Nanobody designs against a Pseudonocardia SgcJ/EcaC family oxidoreductase

The target is an SgcJ/EcaC family oxidoreductase from Pseudonocardia sp., or possibly one domain of it: MTHPRAAKDADVDEIRRIVADIETGFNTKDGELTVRHFAEDGWSIGVTGVRVAGREALLDAHRTALAGPLRDQYARYRVGEIAFLRPDVAIAQKYAFATDPQGRPIELDHTMIALYVLVKDGGRWQVAARQNTMAPR

The starting nanobody, numbered sequentially along its chain, is: QVQLVEYGGGSVQAGGYLRLSCVASGSFLTDSAVGWYRQAPGKERELVASINFRGSTRYADSVKGRFTISRDNAKNTVYLQMNSLKPEDTAVYYCAAGDPDDPDYIYWGQGTQVTVSS

Computed backbone of the complex, before any changes:
Amino acid sequence: MTHPRAAKDADVDEIRRIVADIETGFNTKDGELTVRHFAEDGWSIGVTGVRVAGREALLDAHRTALAGPLRDQYARYRVGEIAFLRPDVAIAQKYAFATDPQGRPIELDHTMIALYVLVKDGGRWQVAARQNTMAPR
Amino acid sequence: QVQLVEYGGGSVQAGGYLRLSCVASGSFLTDSAVGWYRQAPGKERELVASINFRGSTRYADSVKGRFTISRDNAKNTVYLQMNSLKPEDTAVYYCAAGDPDDPDYIYWGQGTQVTVSS
């Protein structure tokens, strides 16, 4: 069955809200918000290739980072392409840009790019996996 | 793969000084937020100092005025200058770096011992 346009628009809006919540959590140092939309068994791979598996482990990792080295770092996220591989499976690109506390961009020697794999389960999109990449400019 | 390595630990007498270095492969540290942590026996690991990619710094109250964190982007290195050392500064010191602009991770070095004797 084809994915109706109206349902696809609602799914895109929900995926964008998921990424916006992660941005808000990062900027307000709210670890819970940064993992809220992860599936319970979801996982993330950071820029060094280390994998953290499970929403509980991600919460601990995010809280440690946001209370430590990332305490005074801020970012703006931009959702790039969203592709629906199935009506209930999506991949999305996210770009992250460093900012000052007022949201003004900071020029760095890299760009952070993330690939999100999302699944819709029980009528709700969740992040099943994330991979971060630090690409040179 | 990125690896963090701490250098510069050792033994000194109270009142002495040490400078720790945190080095990583590639340009990872240039744009990363970096923290120095320490853990003494029987204590929790604590953040001692941090520096963000703008150069903004934070310090634990116990080290303010004695320790200085800095970065040298040309060398992809972050330093912790420790002056006026006290026996209570004795600990293993760890460098840690976070993914820039995303809360995913803290990456830890293996640590370097600092011992301050009376």

Every structure and every effect on binding described here comes from computation, not experiment.

Assuming the binder acquires I106->V in CDR3, the complex is predicted to be less stable. The isoleucine rests on target T64, A65 and P69. Valine may cover that patch less well, but it yields no reliable pose to check. The starting design remains the baseline.

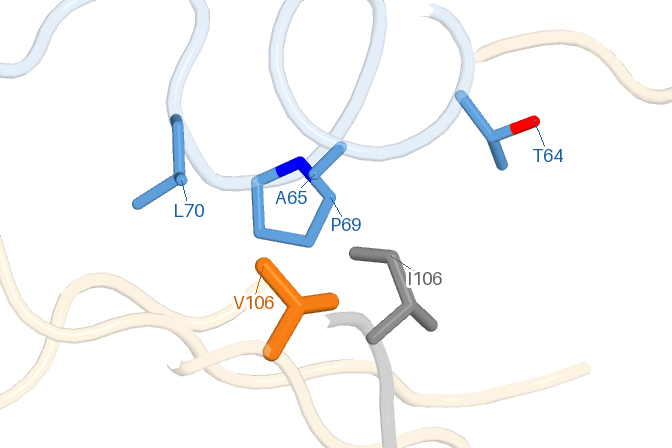
I106->V near target T64, A65 and P69, with the old side chain gray, the new one orange and target residues blue. The close-ups each come from a single predicted structure, whose polar contacts are dashed; the text counts only contacts that most of the models share.

If D31->Q in CDR1 and F53->E in CDR2 are tested together, the design should come out behind the baseline. D31 hydrogen bonds to target H110 and the D109 backbone, while F53 lies against target Q73, A98, I106 and L108. A charge probably suits that largely nonpolar patch poorly, though the pose is uncertain and neither mutation is isolated.

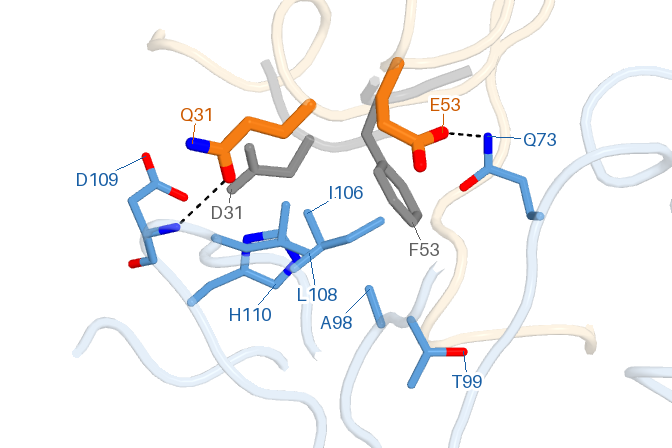
D31->Q and F53->E near target Q73, I106, L108, D109 and H110.

As a result of V34->I in CDR1 and D104->F in CDR3, predicted affinity drops sharply, with no dependable pose. V34 only grazes the target, whereas D104 hydrogen bonds to target S44 and N132 and forms a salt bridge with R130. Phenylalanine can do neither, making it the likelier cause.

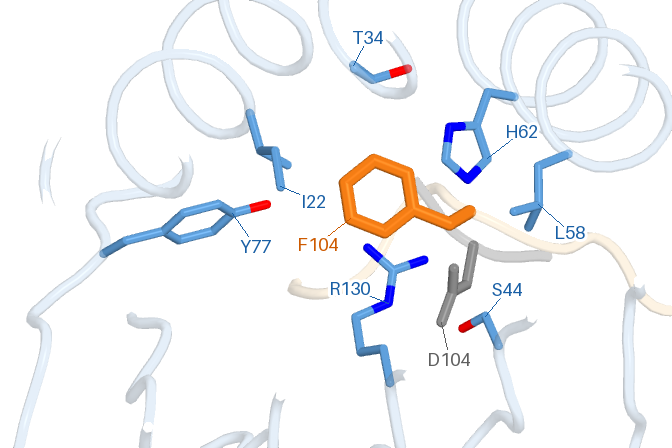
D104->F near target S44, H62 and R130.

For F53->G alone, the model expects binding to fall steeply. No convincing pose emerges, but glycine leaves nothing to cover target Q73, A98, I106 and L108, suggesting that this position needs some nonpolar bulk.

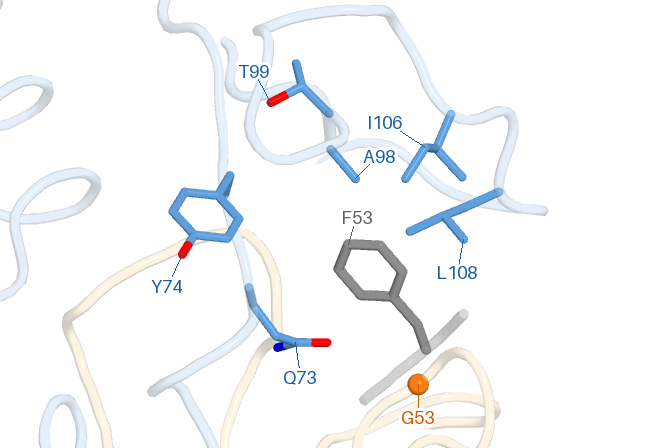
F53->G near target Q73, A98, I106 and L108.

Model output for G98->A with D99->L in CDR3 is improved binding, and the pair enters the baseline. Alanine turns a glancing contact with target P69 and L70 into real packing. Leucine gives up the aspartate's hydrogen bonds to target N132 and the V47 backbone, but keeps against V47 and reaches M134. Both add nonpolar surface opposite nonpolar residues, so either could be responsible.

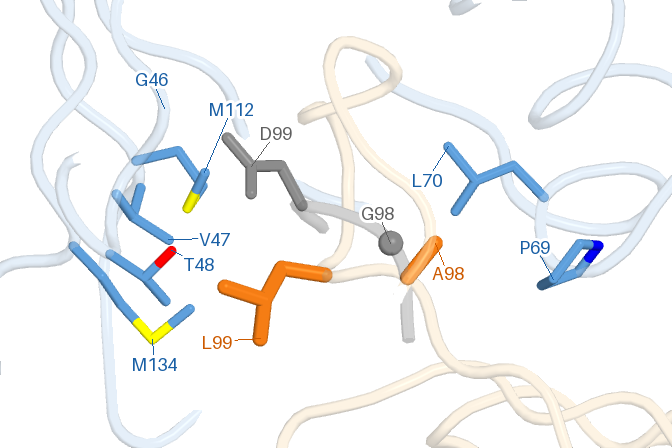
G98->A and D99->L near target V47, P69, L70 and M134.

In the mutant with G35->W in CDR1 and D104->L, predicted binding is greatly diminished and the pose is unresolved. Leucine cannot supply the aspartate's bonds to target S44, H62, N132 and R130, and tryptophan may crowd target P69, which the glycine just brushes. Either could explain the loss, and neither is kept.

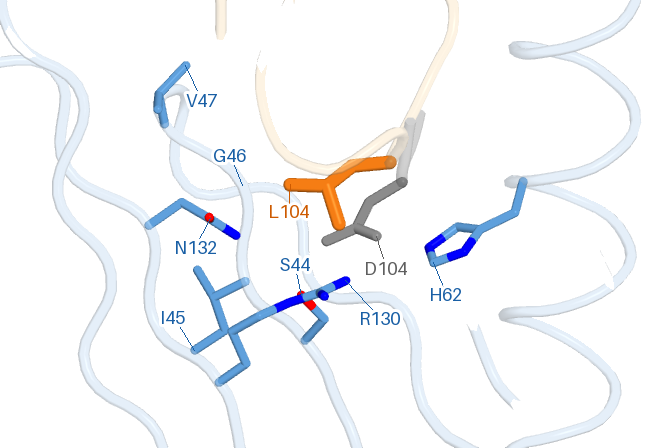
D104->L near target S44, H62, R130 and N132.

With F53->V, the modelled complex is more stable, and this becomes the baseline. The ring's packing on target Q73 and L108 gives way to contact with target I106 and a hydrogen bond from the binder's backbone to Q73. Set beside glycine and glutamate, valine suggests that a compact hydrophobic group is enough here.

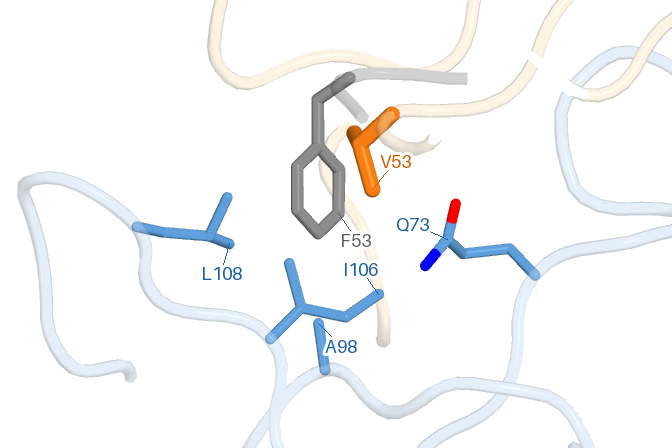
F53->V near target Q73, I106 and L108.

A design combining D101->L in CDR3 with I106->V should come out ahead of the baseline, and both are carried forward. The aspartate touches only target A96, while leucine spreads over target A96, F97, A98 and M112. Valine keeps the isoleucine's contacts with target T64 and A65. Since I106->V fared worse alone in the starting design, leucine filling a hydrophobic site is the more plausible source of the gain.

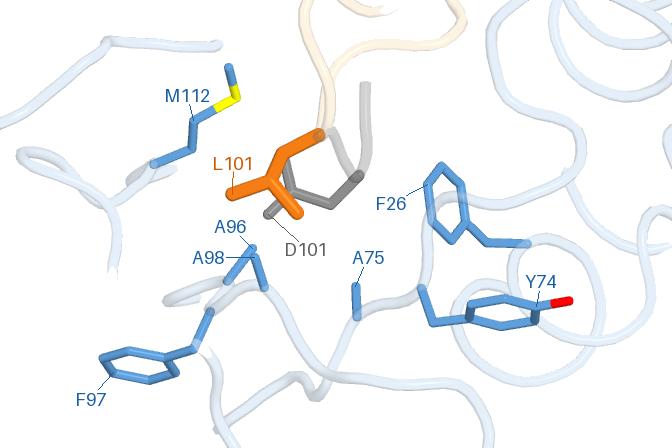
D101->L near target A96, F97, A98 and M112.

After N52->F in CDR2, computed affinity decreases heavily. Phenylalanine packs on target P69 and D72 but loses the asparagine's hydrogen bond to the D72 backbone, and binder L47 and S50 lose hold of target R71. The ring seems too large to sit against this loop, and the baseline stands.

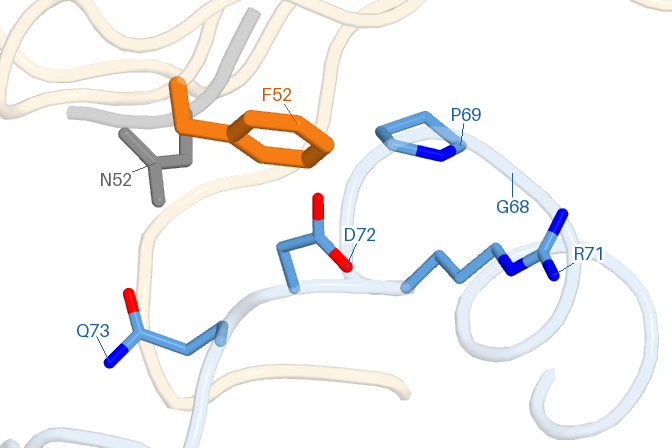
N52->F near target P69, R71 and D72.

For D31->N, A33->G, R58->S and P100->A together, spanning all three CDRs, binding is expected to rise, and all four join the baseline. N31 removes a negative charge near target D109 and packs on H110. S58 removes a positive charge near target R71 and trades a salt bridge with D72 for a hydrogen bond. G33 eases away from target P69 and Q73, while A100 keeps Q73 but leaves L108. Relief of charge repulsion is a reasonable explanation, though no mutation is isolated.

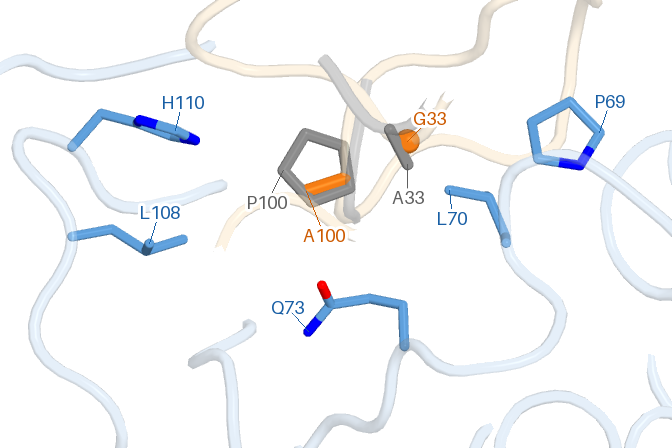
P100->A and A33->G near target P69, Q73 and L108.

The prediction for G35->F is severely impaired binding, so glycine stays. The ring adds packing on target G68, P69 and R71, but binder L47 loses G68, S50 loses R71, and N52 loses its bond to the D72 backbone. Bulk here apparently pushes the target loop off its other partners.

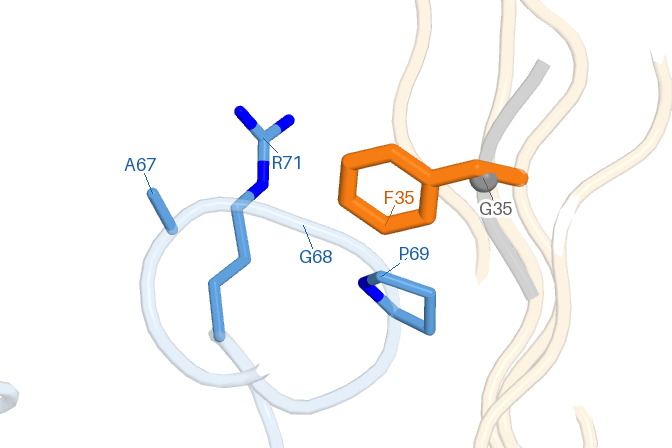
G35->F near target G68, P69 and R71.

With A98->G, L99->D, A100->P and L101->D restoring the starting residues in CDR3, modelled binding is much diminished. Position 98 loosens from target L70, 99 loses M134, and 101 loses target A96, F97 and A98. Proline shifts from target Q73 to H110 and M112. New hydrogen bonds, including one from the backbone of 101 to target Y77, seem not to repay the lost hydrophobic packing. The baseline is unchanged.

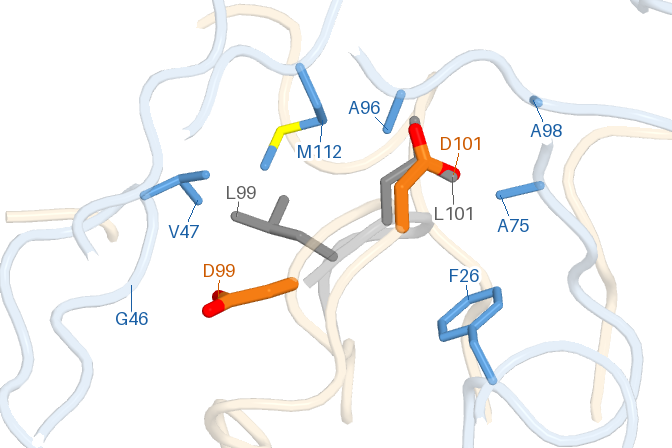
L101->D and L99->D near target V47, A96, A98 and M112.

Assuming the binder takes on G33->Y in CDR1, the complex is predicted to be far less stable. Tyrosine presses on target P69, L70 and Q73, where glycine makes little contact. Binder L47, S50 and N52 lose the same contacts as with G35->F, again pointing to crowding, so it is dropped.

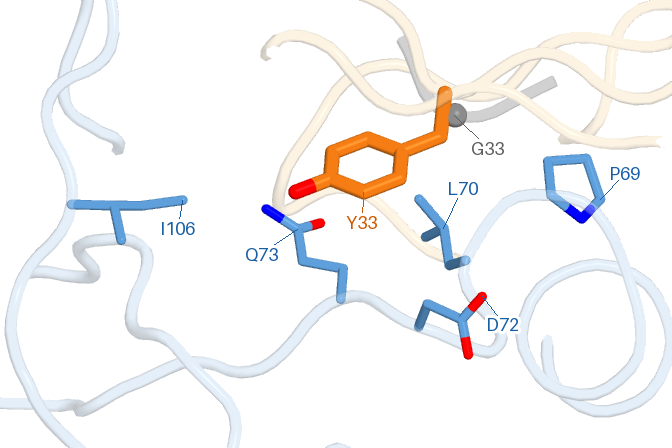
G33->Y near target P69, L70 and Q73.

If G33->W is paired with D102->A in CDR3, the design should land far behind the baseline. Tryptophan packs on target P69 and bonds to its backbone, yet those three contacts of binder L47, S50 and N52 vanish again. Alanine swaps a hydrogen bond to the target V47 backbone for packing on M112. Bulk at 33 could account for the result, leaving the cost of D102->A unknown.

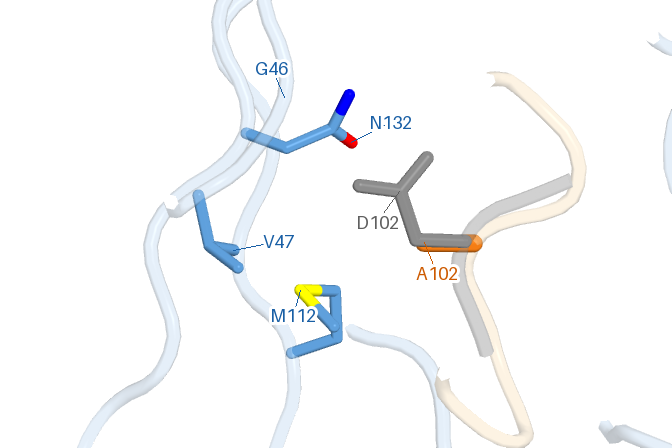
D102->A near target V47 and M112.

As a result of L99->M and V106->W, predicted affinity decreases, and neither is kept. Methionine meets target V47 and M134 just as leucine does, while tryptophan retains T64 but loses A65. A large ring may fit this helix surface poorly, although methionine could share the blame.

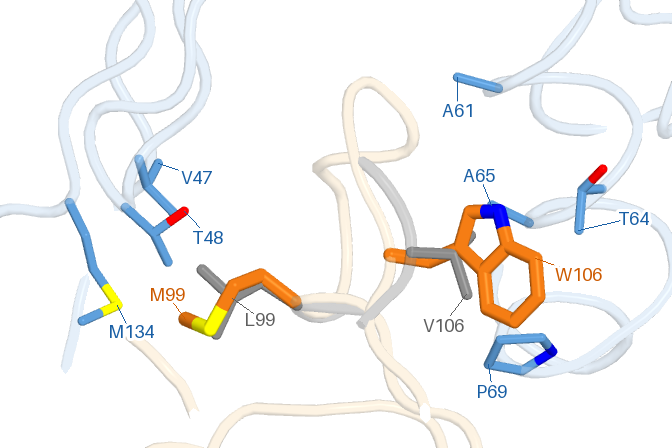
L99->M and V106->W near target V47, T64, A65 and M134.

For N52->S and R54->T in CDR2 with Y105->N and V106->I in CDR3, the model expects binding to hold roughly steady, so the baseline stays. Serine still touches target D72 without the backbone hydrogen bond, and threonine mostly lets go of target I106. N105 keeps target V50, and binder I106 keeps T64 and A65. Small size may matter more at 52 than the bond itself, unless the mutations offset one another.

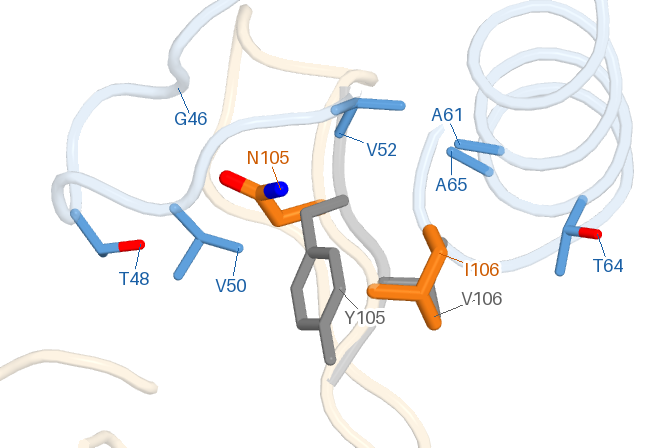
V106->I and Y105->N near target V50, T64 and A65.

Model output for S50->W, R54->G and S56->Y around CDR2 with Y107->G in CDR3 is essentially unaltered binding, and none is adopted. W50 keeps target R71 and adds packing and a hydrogen bond with D72, which Y56 also packs against. G54 nearly loses target I106, and G107 gives up the tyrosine's packing and hydrogen bond with target T48. Gains and losses may simply cancel.

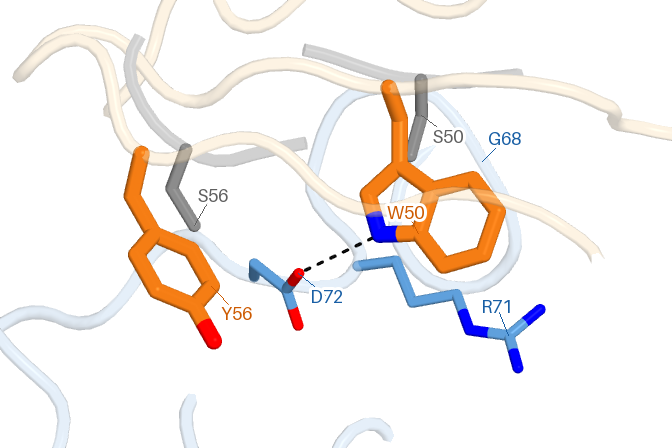
S50->W and S56->Y near target R71 and D72.

In the mutant A100->T, predicted binding is about preserved, and alanine stays. Both residues pack on target Q73, and the hydroxyl finds no partner. Binder L101 picks up target F26 and A75 without evident benefit.

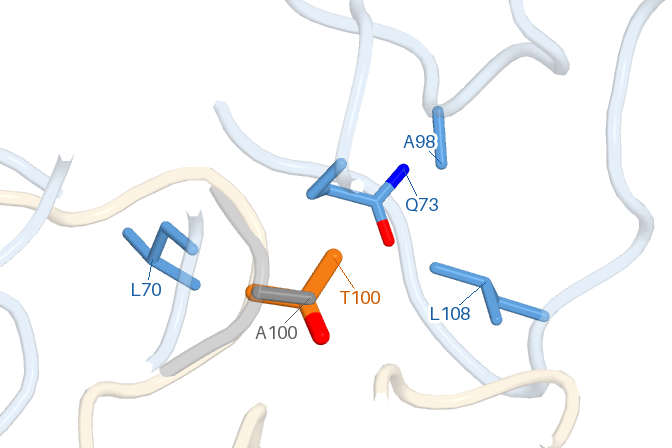
A100->T near target Q73 and L108.

The best design overall is the baseline reached with D31->N, A33->G, R58->S and P100->A, which also carries F53->V, G98->A, D99->L, D101->L and I106->V. It has a confidently modelled interface and is predicted to bind far better than the start: QVQLVEYGGGSVQAGGYLRLSCVASGSFLTNSGVGWYRQAPGKERELVASINVRGSTSYADSVKGRFTISRDNAKNTVYLQMNSLKPEDTAVYYCAAALALDPDYVYWGQGTQVTVSS

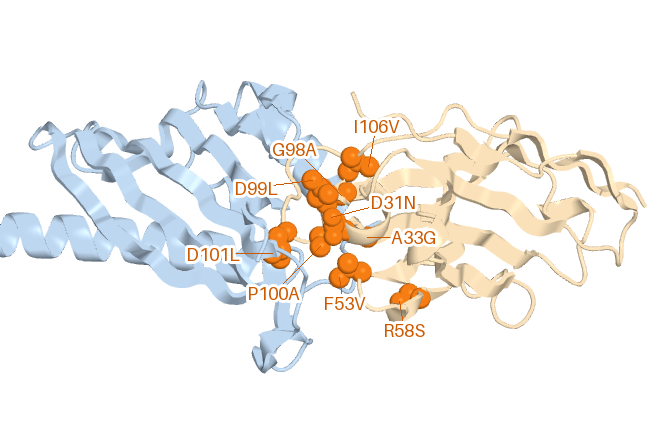
The final complex, with the target pale blue, the binder pale orange and side chains that differ from the start as orange spheres.

The predictions favor a CDR3 that combines hydrophobic packing with a polar anchor. Binder L99 covers target V47 and M134, L101 covers target A96, F97, A98 and M112, and binder A98 rests on L70. D104 bonds to target S44, H62, N132 and R130; both designs that make it hydrophobic fare far worse, though each carries a second mutation. Compact nonpolar side chains suit binder 53, beside target L108 and I106, and binder 106, on target T64 and A65. Neutral polar residues at binder 31 and 58 appear to fit near target D109 and R71.

The predictions argue against glycine at binder 53, a return to aspartates at 99 and 101, and above all aromatic residues at 33, 35 and 52. Those three positions face the target loop from G68 to Q73 and are best kept small, since rings there gain contacts of their own while costing their neighbors theirs.